The target is the BRCT domain of rat DNA repair protein XRCC1: ELPDFFQGKHFFLYGEFPGDERRKLIRYVTAFNGELEDYMSDRVQFVITAQEWDPNFEEALMENPSLAFVRPRWIYSCNEKQKLLPHQLYGV

The starting binder is a nanobody, numbered sequentially along its chain: QVQLVESGGGLVQAGGSLRLSCAASGNISNVYDAGWYRQTPGSQRELVATISDIRNSGAGNTNYVDSVKGRFTISGDNAKNTVYLQMSSLKPEDTAVYYCNLEDLFSPRGKPREYWGQGTQVTVSS

Co-folded model of the target and the binder:
């Protein structure tokens, strides 16, 4: 039985991801009971991106200051450790 | 302040091919869906093709109106923020103004933002 440490957390995958990483991110988020959003809805808490800071992020933060922009490494590390790690250490 | 510029239209004989391009400029995000529509005078704008998930540089989920299946292919190039419509085996019935549509899924107002191009004329002679 897998841990559910992403339960109640809503994710949006932004931009391109190298190789098969997008598929892996979807698998890990889903496996630990997180929810993926199809667009930038009001429910999104974590924007996961492999790209550099984008001017669109500043506008999104003005509308929702609680958004976290986080590197994929956070998701991979949570999977490796099988527990929720602080996302603040993986910020974009 | 996103602007879409279509190009690649023109006059072509029946059976020929054209490739339409739609280049997005301005502050569009890296997550959008795209489509091509066409319109003749006095008629409603008709969906031709859509592509979702073009963010991955490969073929996304595509959908086509029945009249163009097997003849038209929609694709994208995220590095250039450009969407293409490859048109083959063109028929006089394909004559129309073709419009590009992009829907930015990373809208700061919690809903997708839609953009349209100015249109490019495609004329297929018999």

All structures and binding effects described here are computed predictions, and none has been measured.

Can you tell me whether the binder mutation L105→E in CDR3 damages the interface? Yes, binding is predicted to suffer. L105 packs against target Y39 and forms a backbone-to-backbone hydrogen bond with target M40. The mutant cannot be placed reliably, perhaps because a charged side chain is a poor partner for that aromatic ring. The starting design remains the template, the best design so far, on which each mutant is built.

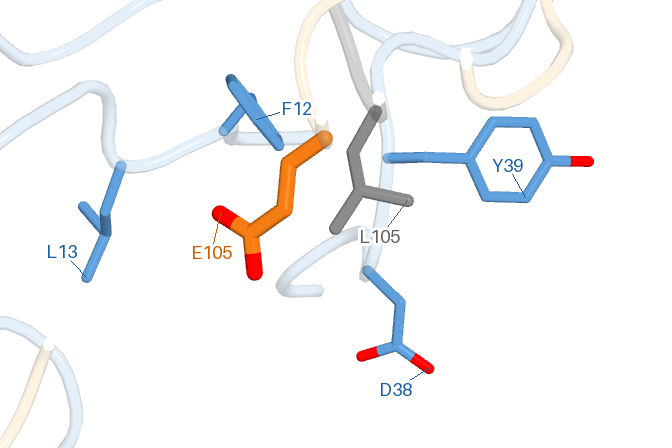
L105→E near target F12, L13, D38 and Y39, with the old side chain gray, the new one orange and target residues blue. Throughout, dashed lines are the polar contacts of just the one model drawn; the text follows the consensus of the predictions, so the two can differ.

I'm worried that S57→G in CDR2 might wreck binding. Should I be? No, predicted binding stays about the same. The serine only grazes target E16, and glycine makes no lasting contact, so there seems little to lose. The template keeps S57.

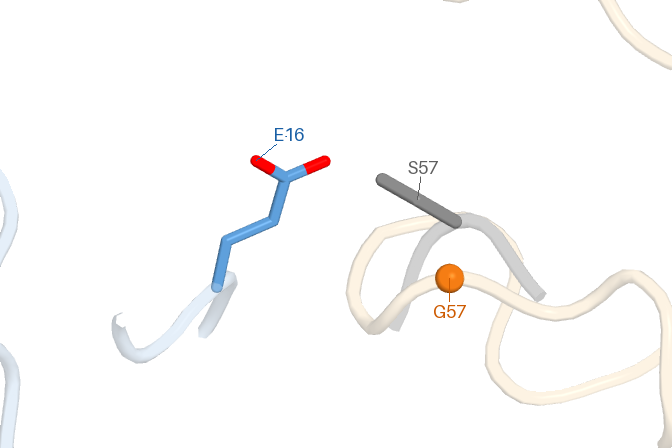
S57→G beside target E16.

Is my colleague right that the mutant with Y32→L in CDR1 and G110→Y in CDR3 binds more poorly than the template? No, it is predicted to bind more strongly. G110 merely brushes the target's Y39–D42 loop, whereas Y110 packs against S41 and D42 and hydrogen-bonds to the backbone of E63. L32 skims target D38, where Y32 had no stable contact.

Elsewhere, binder S29 gains packing on target N56, while binder N30 loses its hydrogen bonds to Y14 and Q51, and binder V31 leaves F12. The added tyrosine is a plausible source of the gain, but neither mutation is tested alone. Both enter the template.

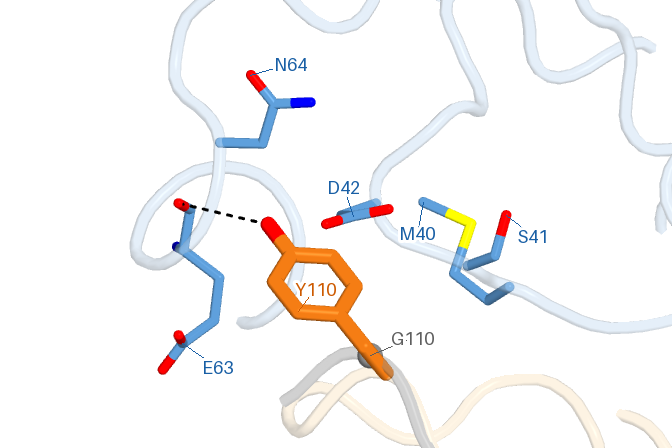
G110→Y among target M40, S41, D42, E63 and N64.

Suppose S29→L in CDR1 and R55→W in CDR2 were introduced together. What would happen? Binding would probably weaken greatly. S29 lies against target Y14 and N56. R55 hydrogen-bonds to the backbone of target L13 and packs on target R22, despite their shared positive charge. No dependable binding pose emerges for the mutant. Either larger side chain might crowd the interface, and both are discarded.

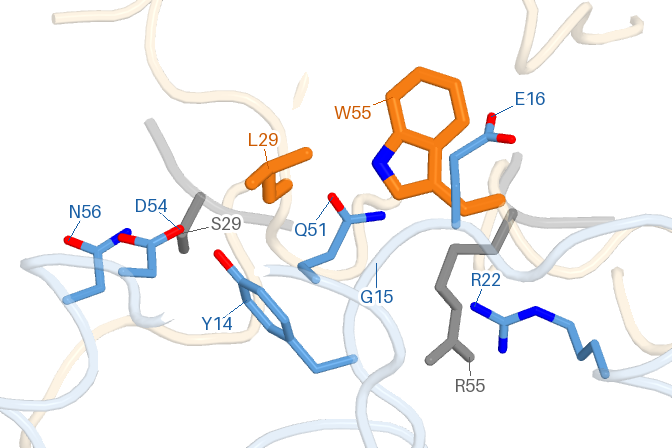
R55→W and S29→L near target Y14, G15, E16, R22, Q51, D54 and N56.

Is the CDR3 mutant F106→Y a weaker or stronger partner? Far weaker, the prediction suggests. F106 nestles among target F12, Y14, M40, V47, N56, F57 and A60, a mostly hydrophobic pocket. With tyrosine, the model finds no convincing fit. The extra hydroxyl may lack room or a hydrogen-bonding partner, and phenylalanine stays.

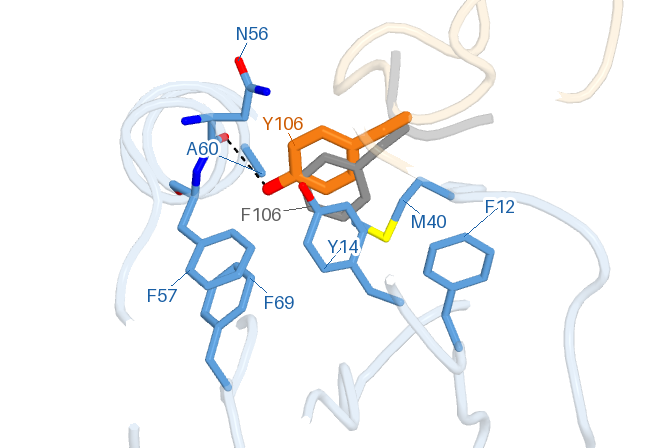
F106→Y among target F12, Y14, M40, N56, F57, A60 and F69.

Could you say whether S29→K harms the interface? Yes, predicted binding suffers severely. The serine's packing on target Y14 and N56 gives way to an uncertain pose. Both lysine and the earlier leucine are larger than serine, which suggests limited space, although leucine was not tested alone. S29 is retained.

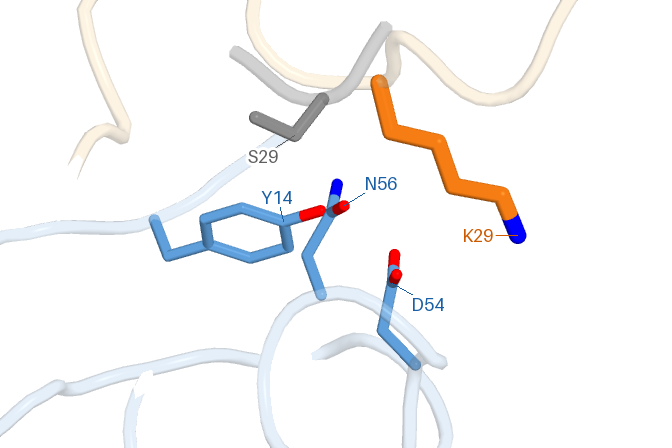
S29→K near target Y14, D54 and N56.

Should I worry that I28→R in CDR1 might spoil binding? Yes, binding is predicted to worsen. I28 makes only glancing contact with target N56, yet the mutant has no reliable placement. So slight a contact does not explain the loss, though isoleucine might support the loop's shape. The template is unchanged.

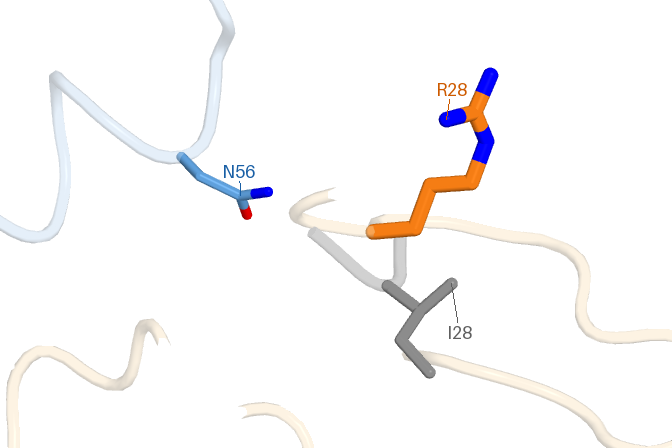
I28→R beside target N56.

My colleague thinks R55→H binds less well than the template. Is that true? No, predicted binding is comparable. Histidine packs on target E16, giving up arginine's hydrogen bond to L13 and its packing and charge conflict with R22. Binder N30 recovers its hydrogen bonds to Y14 and Q51, and V31 returns to F12, while S29 leaves target N56. These gains and losses may cancel, and the mutation is not adopted.

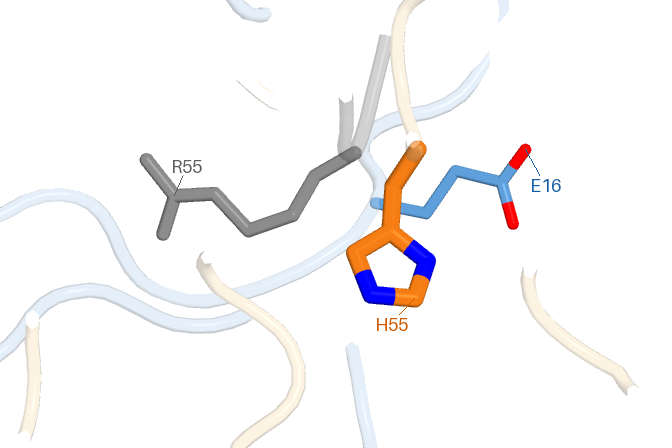
R55→H beside target E16, with the old binder superimposed on the new pose.

What would happen if R55→A were introduced instead? Predicted binding would improve greatly. Alanine likewise trades the contacts with target L13 and R22 for packing on E16. Binder N30 regains its hydrogen bonds to Y14 and Q51 and now packs on G15, while S29 loses target N56.

Relieving repulsion cannot be the whole explanation, since histidine also does that. Small size probably matters too, letting the neighboring loops settle against the target. This also fits the poor showing of the tryptophan-containing double mutant. A55 joins the template.

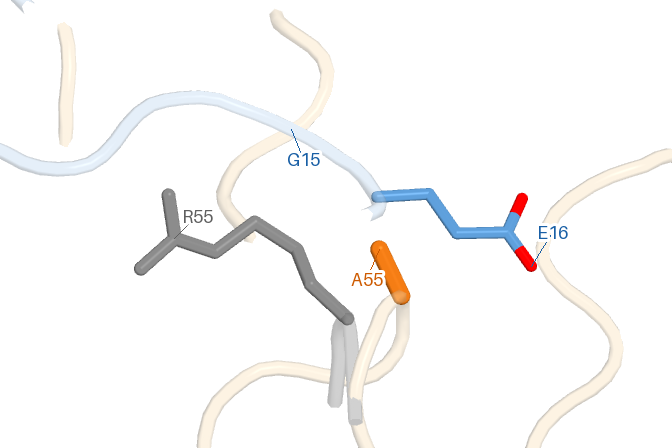
R55→A near target G15 and E16, with the old binder superimposed on the new pose.

Does K111→R in CDR3 make a weaker or stronger partner? Neither, according to the prediction. Both side chains are long and positive, and both only brush target Y39 and M40. The template keeps lysine.

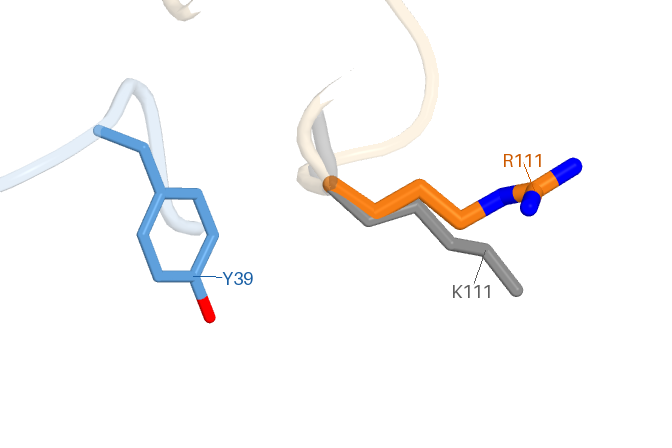
K111→R beside target Y39.

Can you tell me whether V31→S in CDR1 damages the interface? No, it is predicted to benefit binding. Serine preserves valine's packing on target F12 and Y14 and adds a hydrogen bond to the backbone of G15. A small polar side chain seems well suited to this spot, where aromatic rings border an available backbone group. Binder N30 also gains packing on Q51, L105 packs on F12, and R109 forms a backbone hydrogen bond with E63. S31 is carried forward.

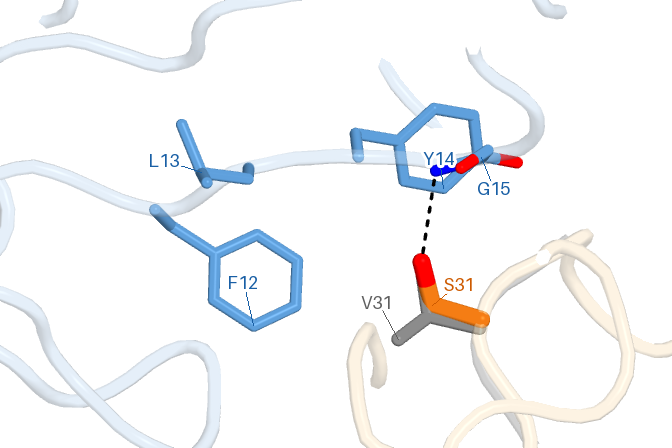
V31→S near target F12, L13, Y14 and G15.

I'm concerned that P108→V in CDR3 could ruin binding. Should I be? No, it seems to leave predicted binding alone. Proline packs on target E59, and valine extends that contact along the helix to A60 and E63. However, binder R109 loses its backbone hydrogen bond to E63, which may offset the extra packing. P108 stays.

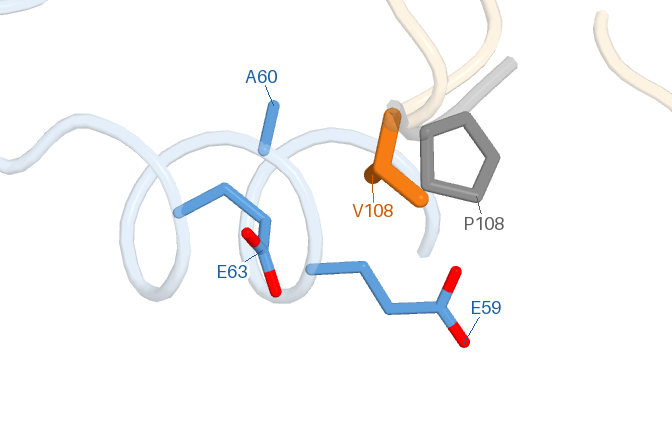
P108→V against target E59, A60 and E63.

Is it true, as my colleague believes, that the CDR1 mutant with N30→T and S31→L binds more poorly? Yes, far more poorly in the prediction. N30 packs on target Y14, G15 and Q51, with hydrogen bonds to Y14 and Q51, while S31 rests on F12 and Y14 and bonds to G15. The mutant yields no trustworthy pose. Threonine may be too short to reach Q51, and leucine adds bulk while removing a hydroxyl, but their effects cannot be separated. Neither is kept.

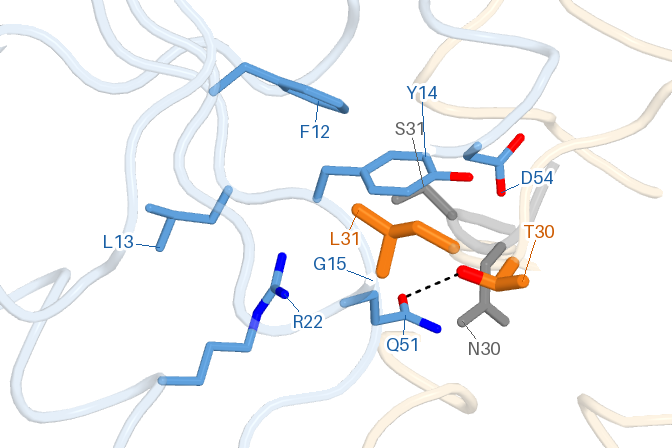
N30→T and S31→L near target F12, L13, Y14, G15, R22, Q51 and D54.

Suppose CDR3 carried both F106→I and P108→N. How would binding change? It is expected to weaken sharply. The model cannot settle on an arrangement to replace F106 in its pocket and P108 against target E59. Isoleucine may fill the pocket poorly, and asparagine may loosen the loop. Valine was tolerated at 108, which casts suspicion on position 106 without clearing asparagine. The template stands.

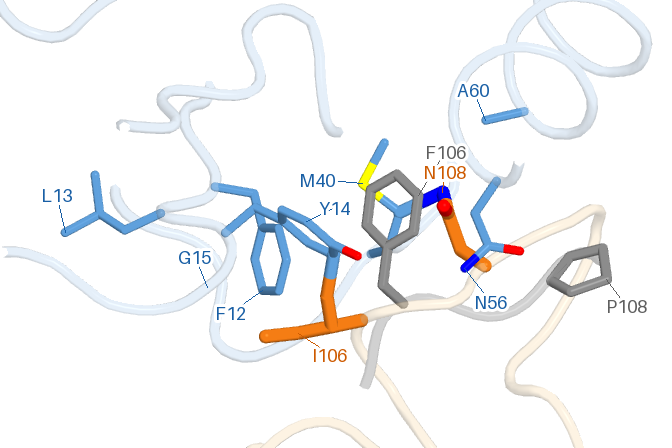
F106→I and P108→N near target F12, L13, Y14, G15, M40, N56 and A60.

With A55 and S31 now in the template, is F106→Y a weaker or stronger partner? Again it is predicted to be far weaker. This time tyrosine is modelled in the pocket and keeps most of phenylalanine's contacts, but it loses target V47, and binder Y110 loses its packing on S41. The hydroxyl may keep the ring from seating fully. F106 remains.

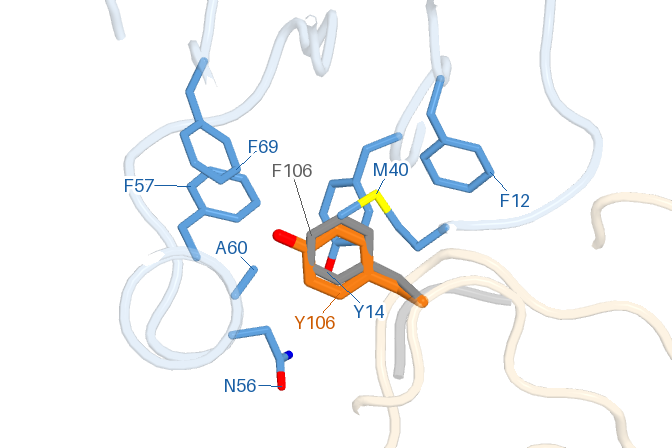
F106→Y surrounded by target F12, Y14, M40, N56, F57, A60 and F69.

Would N56→R in the binder's CDR2 harm the interface? Yes, binding is predicted to suffer. The asparagine hydrogen-bonds to the backbone of target G15 and F17 and packs on E16 and R22. Arginine keeps only the packing on R22, placing positive charge beside positive charge, and binder R109 loses its backbone hydrogen bond to E63. Lost bonds and repulsion probably both contribute, and the mutation is dropped.

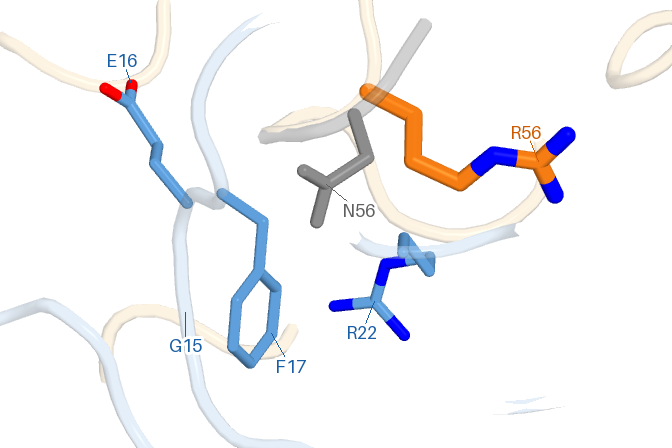
N56→R near target G15, E16, F17 and R22.

The best design overall carries V31→S, Y32→L, R55→A and G110→Y. It is predicted to bind far better than the starting nanobody, with a confidently modelled interface.

Its sequence is: QVQLVESGGGLVQAGGSLRLSCAASGNISNSLDAGWYRQTPGSQRELVATISDIANSGAGNTNYVDSVKGRFTISGDNAKNTVYLQMSSLKPEDTAVYYCNLEDLFSPRYKPREYWGQGTQVTVSS

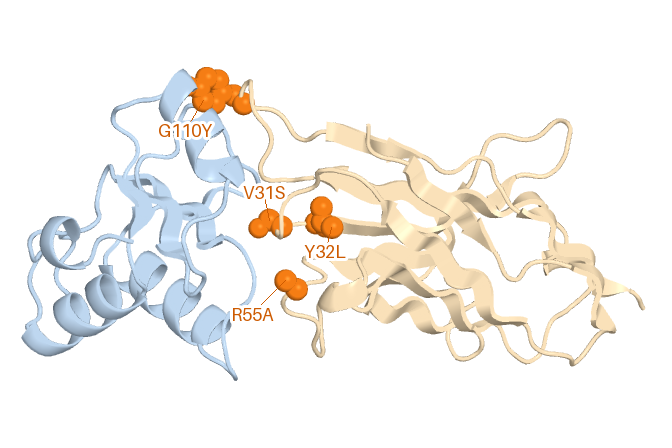
The final complex, with the target pale blue, the binder pale orange and side chains that differ from the start shown as orange spheres.

Against this target, the predictions favor a hydrophobic CDR3 anchor: phenylalanine at binder position 106, in the pocket lined by target F12, Y14, M40, V47 and F57, with leucine at 105 against Y39. Nearby, binder Y110, adopted together with L32, covers target S41 and D42, and binder R109 forms a salt bridge with E63.

Around target Y14, G15 and Q51, they favor compact polar CDR1 residues: S29, N30 and S31. Around target E16 and R22, they favor a small residue at binder position 55 and a backbone-binding asparagine at 56, alongside binder D53, which pairs with R22. Binder positions 57, 108 and 111 tolerate the modest changes tried.

The predictions argue against a hydroxyl on the ring at 106, glutamate at 105, arginine at 28, added bulk at 29 and positive charge facing target R22.